# Designing a minibinder for a bacterial DUF3597 protein

A phenylalanine is the only aromatic residue in an otherwise largely polar site on our target, a bacterial DUF3597 domain-containing protein. A 94-residue minibinder meets this site with its first and third helices. All structures and binding effects here are computed predictions, not measurements.

Target sequence: MSIFGKIMSAIFGTKADAAPAGGGAAGGAAPAGGSSSAAPGAAPAQTVDVAPILDKAVAAKGEKLEWRTSIVDLMKALDIDSSFAARKELAKELGYTGDSNDSASMNIWLHKQVMTKLAANGGKLPPEIKQ

Starting binder: SAELRNQIKQLLDLIEEAGRLIKSGKLSEENLREAAREFRVGSREYKKIVKRFEEAEKLGEEERKKIEKELDEEVARYQNRLYLAISKAKKEIN

A model of the two together, with the target as the first chain:
Amino acid sequence: MSIFGKIMSAIFGTKADAAPAGGGAAGGAAPAGGSSSAAPGAAPAQTVDVAPILDKAVAAKGEKLEWRTSIVDLMKALDIDSSFAARKELAKELGYTGDSNDSASMNIWLHKQVMTKLAANGGKLPPEIKQ
Amino acid sequence: SAELRNQIKQLLDLIEEAGRLIKSGKLSEENLREAAREFRVGSREYKKIVKRFEEAEKLGEEERKKIEKELDEEVARYQNRLYLAISKAKKEIN
């Protein structure tokens, strides 16, 4: 529903949800019965390399989209509405406080925030994307 | 719309800034090549965008909105490319 949620789902839902093959190791000790009957809810932290996922999405589009540097191209690669209205909504979702009419600055900020949140949520970023 | 007109103006401002950096004579070969490419591409696409914007003003509201949505994305794409090329150039000079 949210634009940021669509971005996360397109990246992590495509890969991470489908094959958590190593996900069973943590918290696998099953306490019998009692107040700890709930399975430990610690899903293992997964390091999802985002570059292959986004490179594949770009290749499927058949155009040269620079997802590494452009929020517009990142959203287009993922088939997400990349219009100015959509980018302003994403900015609101992420807490942008700058001038949304300065769209070049806003878009650079958006890209950085999305990449930061990908890293915070288990995404491995390529080394050329820092900060 | 007035918003889109302002964004098209910002694209022109970035094109002009790139032109100034290219003419400065202070860029490395790599950054000059990048800035010149983005200047050339941005200038060409800017002219197309202005023409499509002006043509869209003559159309009915539904068709105009569709075209302006497309232009909005194109403007943002070239703004971003120019902004990044300018930023690299300024970082190198300073």

On binder helix 1, E3 and Q7 rest against that phenylalanine, target F84. Along helix 3, binder D72 and R77 pair with target R87 and D73, respectively, while binder Y83 and L84 lie against target I108. Each mutant is made from, and compared with, the working design, meaning the best one so far.

## 1. E3S/D72Y/L84H

Does E3S/D72Y/L84H retain less predicted affinity than the starting design?

Result: Yes, far less. Originally, binder E3 and D72 form salt bridges with target K88 and R87, and binder L84 touches target T69 and I108. The mutant cannot be placed reliably. Losing charge pairs and a nonpolar contact could explain this, but no single substitution can be blamed.

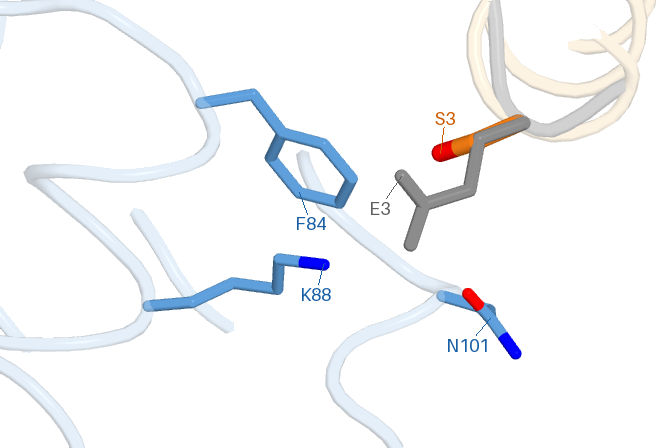
E3S overlaid on the earlier pose, with the old side chain gray, the new one orange and target F84, K88 and N101 blue. Only one of the repeated predictions is pictured each time, with dashes for its possible hydrogen bonds; the description keeps to bonds found in a majority of the models.

## 2. K69Y

Does K69Y strengthen predicted binding?

Result: Yes, and it enters the working design. The lysine only grazes target D81, whereas tyrosine hydrogen-bonds to it and lies against target S83. A ring tipped with a hydroxyl seems to suit this loop, offering both packing surface and a polar partner.

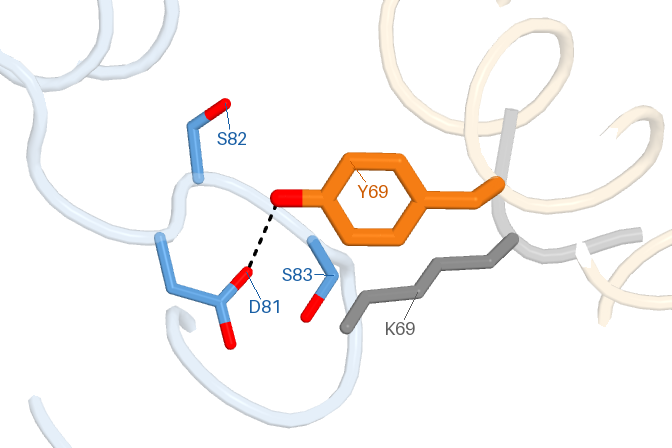
K69Y beside target D81, S82 and S83.

## 3. R77D

Is R77D predicted to bind more strongly or more weakly than the working design?

Result: Far more weakly. Binder R77 forms a salt bridge with target D73, despite the positive target K76 nearby. With aspartate, no convincing complex emerges, plausibly because repulsion replaces that attraction.

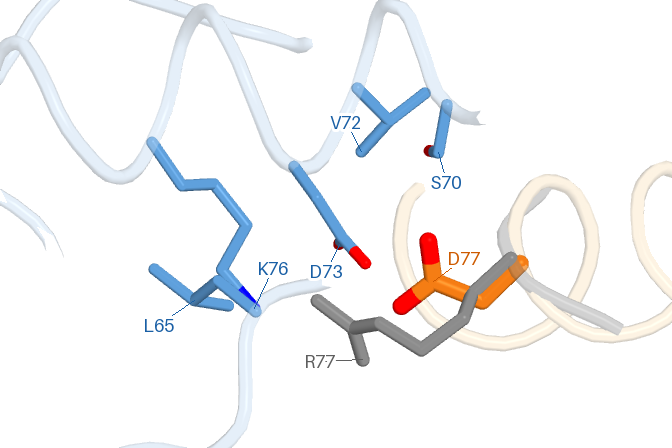
R77D near target V72, D73 and K76.

## 4. Y69G/R77K/L84E

Does Y69G/R77K/L84E hold less modelled affinity than the working design?

Result: Yes, much less, and its placement is uncertain. Glycine removes the ring that meets target D81 and S83, lysine alters the partner of target D73, and glutamate puts charge where leucine touches target T69 and I108. Any of these could contribute.

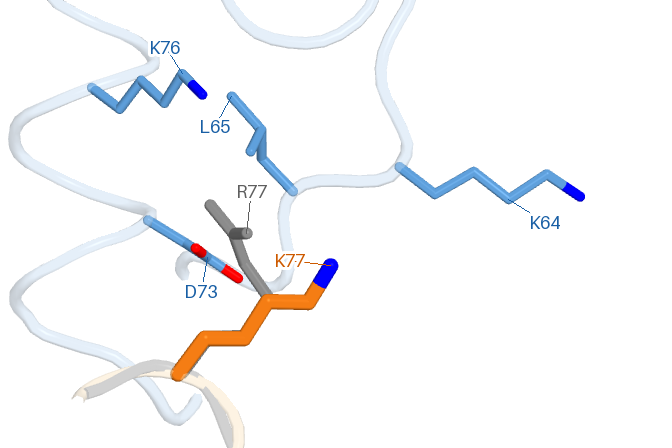
R77K overlaid on the earlier pose, near target K64, D73 and K76.

## 5. Q79M

Is Q79M expected to strengthen binding?

Result: No, binding stays about the same, so glutamine remains. A hydrogen bond to target S103 gives way to packing against target A104, apparently an even trade.

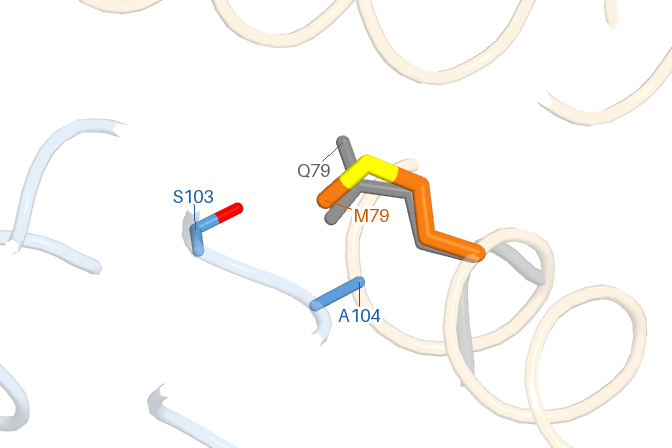
Q79M beside target S103 and A104.

## 6. E73Q

Is E73Q a stronger or weaker binder in the prediction?

Result: Neither, and it is not kept. Glutamine preserves the hydrogen bond to target S82 but gives up the salt bridge to target K76. Elsewhere, binder R77 gains a bridge to target E63, and binder Y83 leaves target S105. The gains and losses may cancel.

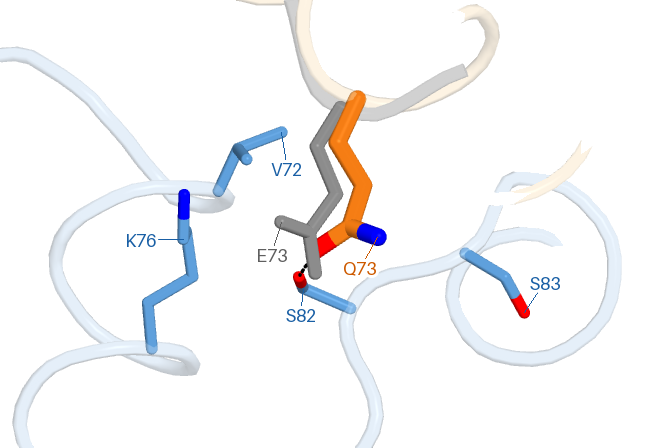
E73Q near target K76 and S82.

## 7. A85M

Does A85M retain less computed affinity?

Result: No, about the same, and alanine stays. Neither side chain makes lasting contact with the target from this spot on helix 3, which probably explains the indifference.

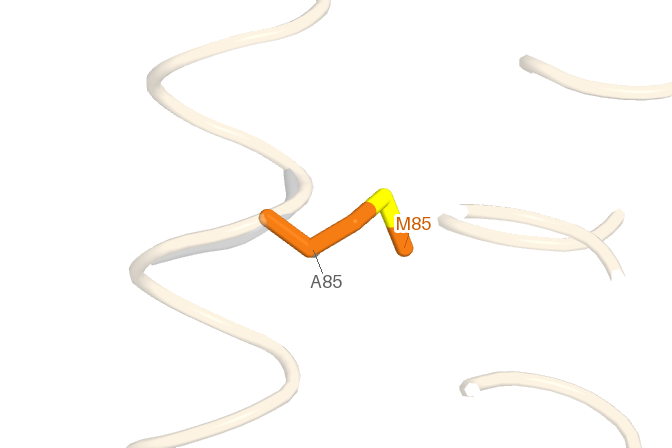
A85M, with no target residue close enough to draw.

## 8. D72Q

Does D72Q tighten modelled binding?

Result: No, it is roughly unchanged, so aspartate stays. Binder D72 pairs with target R87 and hydrogen-bonds to the backbone of target F84, while glutamine only brushes them. Binder Q7 also loses its bond to target S103. New contacts may compensate: binder N6 bonds to the target N101 backbone, and binder Q79 meets target A104.

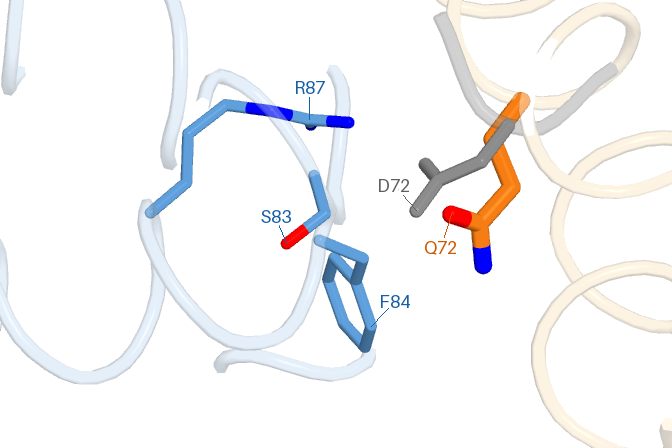
D72Q beside target S83, F84 and R87.

## 9. N80T

Is N80T expected to be a stronger or weaker binder?

Result: About on par, and it is not adopted. Threonine still sits against target S70 but lacks asparagine's hydrogen bond to the target T69 backbone, suggesting that this bond is dispensable.

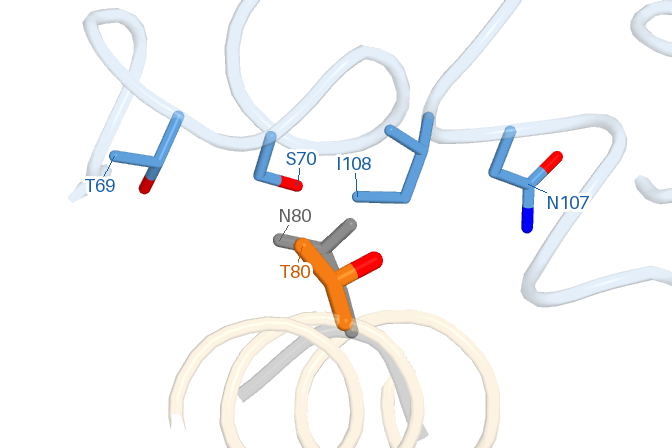
N80T near target T69, S70 and I108.

## 10. Q10F

Does Q10F retain less predicted affinity?

Result: Yes, it retains less. Binder Q10 hydrogen-bonds to the backbone of target N101, S103 and A104. Phenylalanine lies against target D102 and A104, but its ring cannot supply those bonds. This stretch of backbone appears to prefer a polar partner.

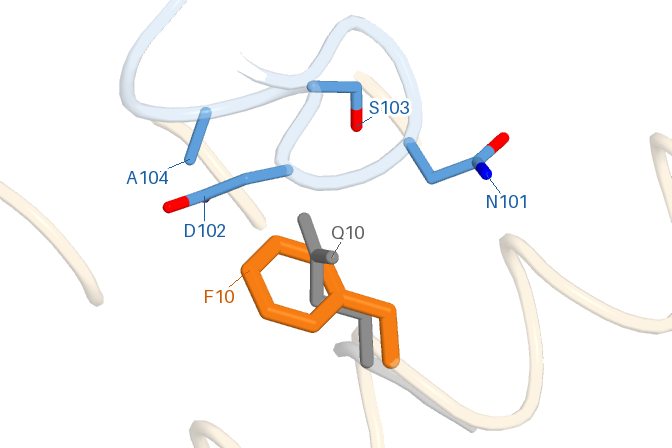
Q10F beside target N101, D102, S103 and A104.

## 11. E73I

Does E73I strengthen computed binding?

Result: Yes, and it joins K69Y in the working design. Isoleucine packs against target K76 and S82, giving up glutamate's polar bonds to them. Binder R77 gains a salt bridge to target E63, a backbone hydrogen bond to target K64 and contact with target V72. Since E73Q also produces that bridge without benefit, nonpolar packing or the fuller engagement of the arginine is the likelier cause.

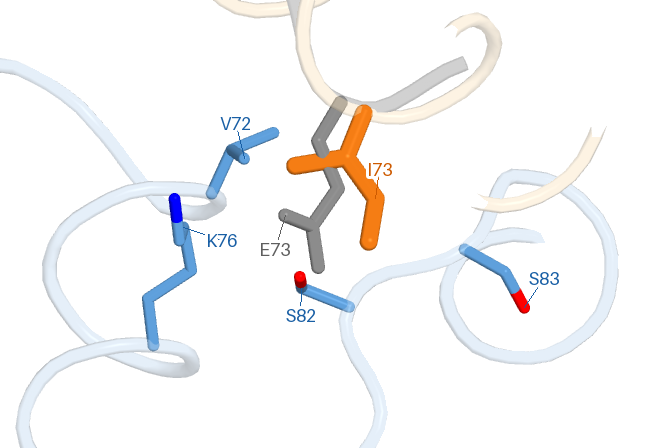
E73I near target V72, K76 and S82.

## 12. Q79I

Is Q79I modelled as a stronger or weaker binder?

Result: Weaker. Like methionine earlier, isoleucine trades the bond to target S103 for contact with target A104, so that trade alone is an unlikely explanation. Here binder Q7 also loses its bond to the target N101 backbone, although binder Q10 gains one to target S103. The branched side chain may fit less comfortably.

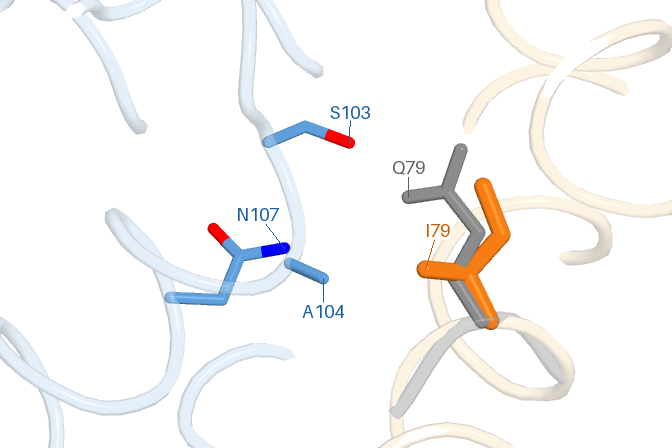
Q79I beside target S103, A104 and N107.

## 13. L14M/Y69L/R77Y

Does L14M/Y69L/R77Y keep less predicted affinity?

Result: Yes, far less, with no dependable bound arrangement. Binder L14 hardly reaches target A104, but Y69L removes the hydroxyl that bonds to target D81, and R77Y removes the charge pairing with target E63 and D73. These are plausible causes, though their effects cannot be separated.

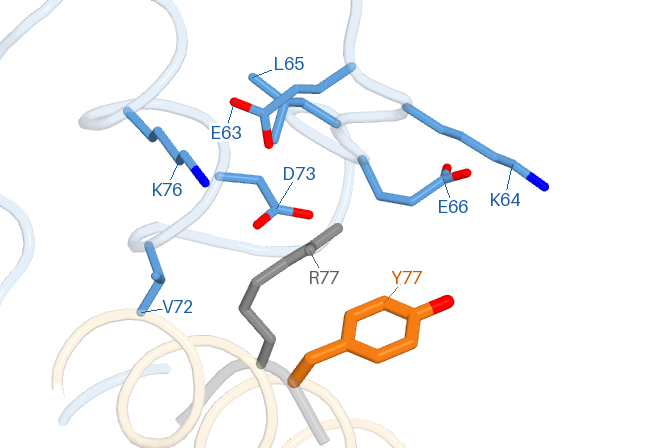
R77Y among target E63, K64, V72 and D73.

## 14. N80Q

Is N80Q predicted to strengthen binding?

Result: No, binding gets far weaker. Glutamine keeps the bond to the target T69 backbone, adds one to target S70 and reaches target I108, while binder L84 loses contact with target T69. These contacts do not explain so large a drop. Since compact threonine is tolerated, the extra length may crowd the site.

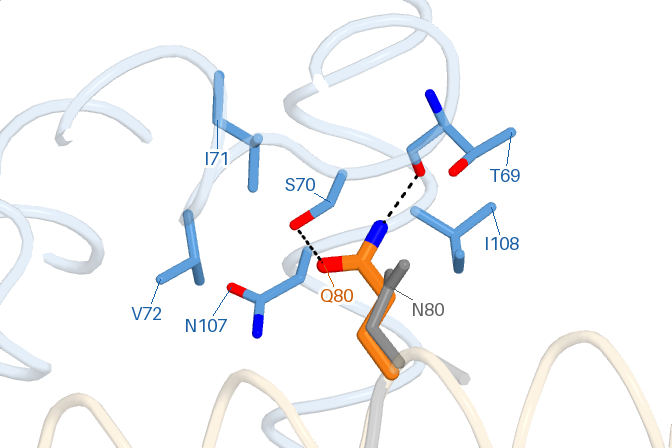
N80Q near target T69, S70 and I108.

## 15. L84Y

Is L84Y computed to be a stronger or weaker binder?

Result: Weaker. Tyrosine touches target T69 and I108 just as leucine does, but other contacts slip, including binder Y83 with target A104 and binder Q7 with target N101. The larger ring may nudge the binder out of its fit.

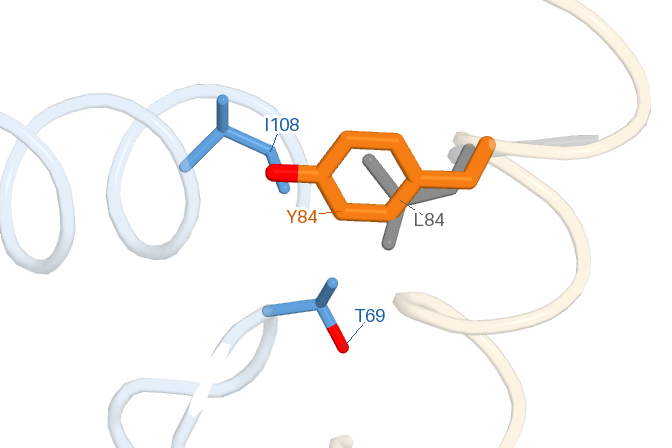
L84Y beside target T69 and I108.

## 16. L14E

Does L14E hold less expected affinity?

Result: Yes, it holds less. Both side chains merely skim target A104, so the contacts offer no explanation. Glutamate might disturb the binder's own packing.

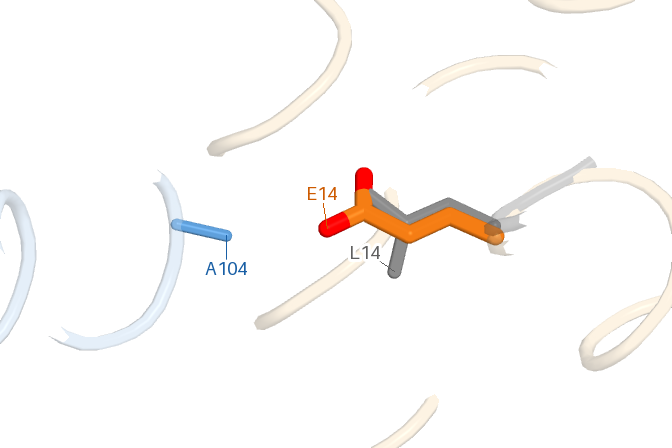
L14E near target A104.

## 17. Q7N/D72W/Y83S

Does Q7N/D72W/Y83S improve predicted binding?

Result: No, it becomes far weaker, and no trustworthy complex forms. Q7N shortens a side chain reaching target F84, N101 and S103. D72W replaces the partner of target R87 with a bulky ring, and Y83S removes the ring covering target A104, S105 and I108. Each one's share of the loss is unknown.

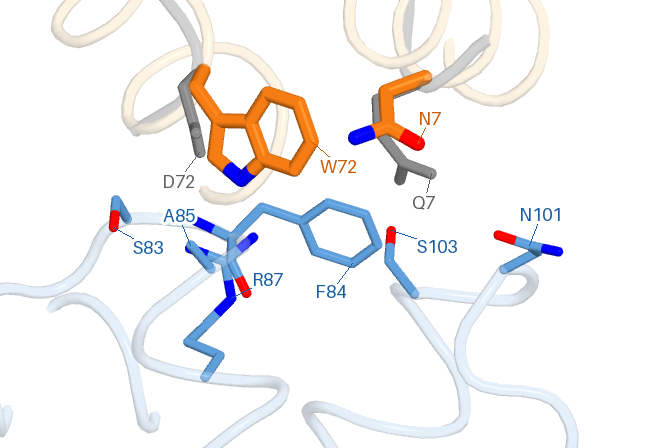
D72W and Q7N overlaid on the earlier pose, near target F84, R87 and S103.

## 18. E3D/Q7L/E30K

Is E3D/Q7L/E30K predicted to be a stronger or weaker binder?

Result: Stronger, and all three substitutions are carried forward. Binder D3 preserves the contact with target F84 and the salt bridge to target K88. Binder L7 stays against target F84 while dropping glutamine's hydrogen bonds, and binder position 30 has no steady target contact before or after. Elsewhere, binder R77 leaves target V72. Leucine may be a better nonpolar partner for the ring, but no mutant isolates that effect.

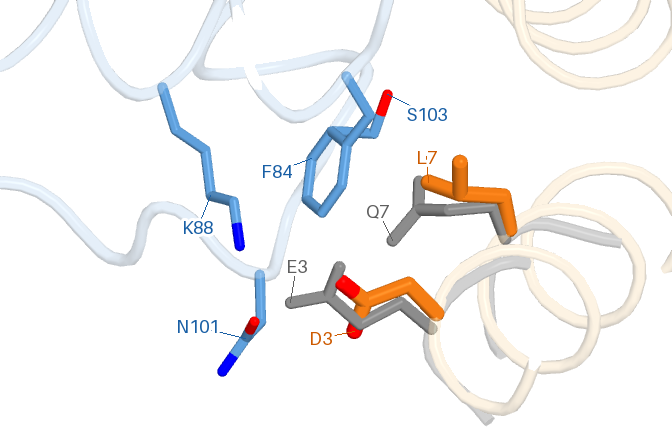
Q7L and E3D near target F84, K88, N101 and S103.

## 19. L7P

Does L7P retain less modelled affinity?

Result: Yes, far less. Proline loses leucine's contact with target F84, and binder D3 parts from target F84 and K88. Binder Q10 shifts its bonding from target N101 toward D102 and S103. Proline lacks the backbone hydrogen that helical bonding needs, so it probably distorts helix 1.

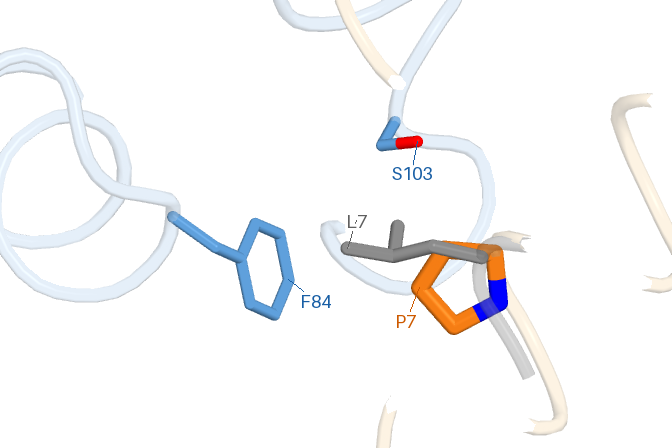
L7P near target F84 and S103.

## The resulting design

The best design overall is mutant 18, carrying E3D/Q7L/E30K/K69Y/E73I relative to the start. It is predicted to bind far better than the start, with a confidently modelled interface.

Final sequence: SADLRNLIKQLLDLIEEAGRLIKSGKLSEKNLREAAREFRVGSREYKKIVKRFEEAEKLGEEERKKIEYELDIEVARYQNRLYLAISKAKKEIN

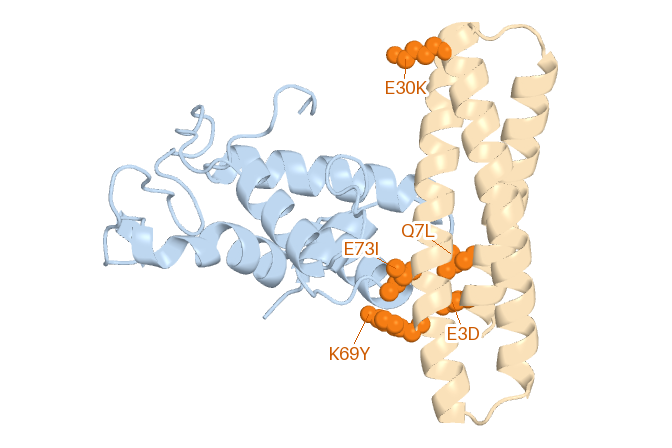
The final complex, with the target pale blue, the binder pale orange and side chains that differ from the start as orange spheres.

## What this target wants

Around target F84, the predictions favor an acid at binder position 3 to pair with target K88, and leucine at 7, a choice supported only in combination. Binder position 10 does better with glutamine, which bonds to the target's backbone, than with phenylalanine.

On binder helix 3, they favor tyrosine at 69 for target D81 and S83, nonpolar isoleucine at 73, and arginine at 77 for target E63 and D73. Binder position 80 suits a compact polar side chain, while binder Y83 and L84 cover the patch around target I108, though Y83 is never changed alone. There is latitude at binder 72, which accepts aspartate or glutamine, and at 79, which accepts glutamine or methionine.

In the binder, the predictions argue most strongly against proline at 7, aspartate at 77 and glutamine at 80, and also against glutamate at 14, isoleucine at 79 and tyrosine at 84. As N80Q shows, added local contacts need not mean stronger predicted binding.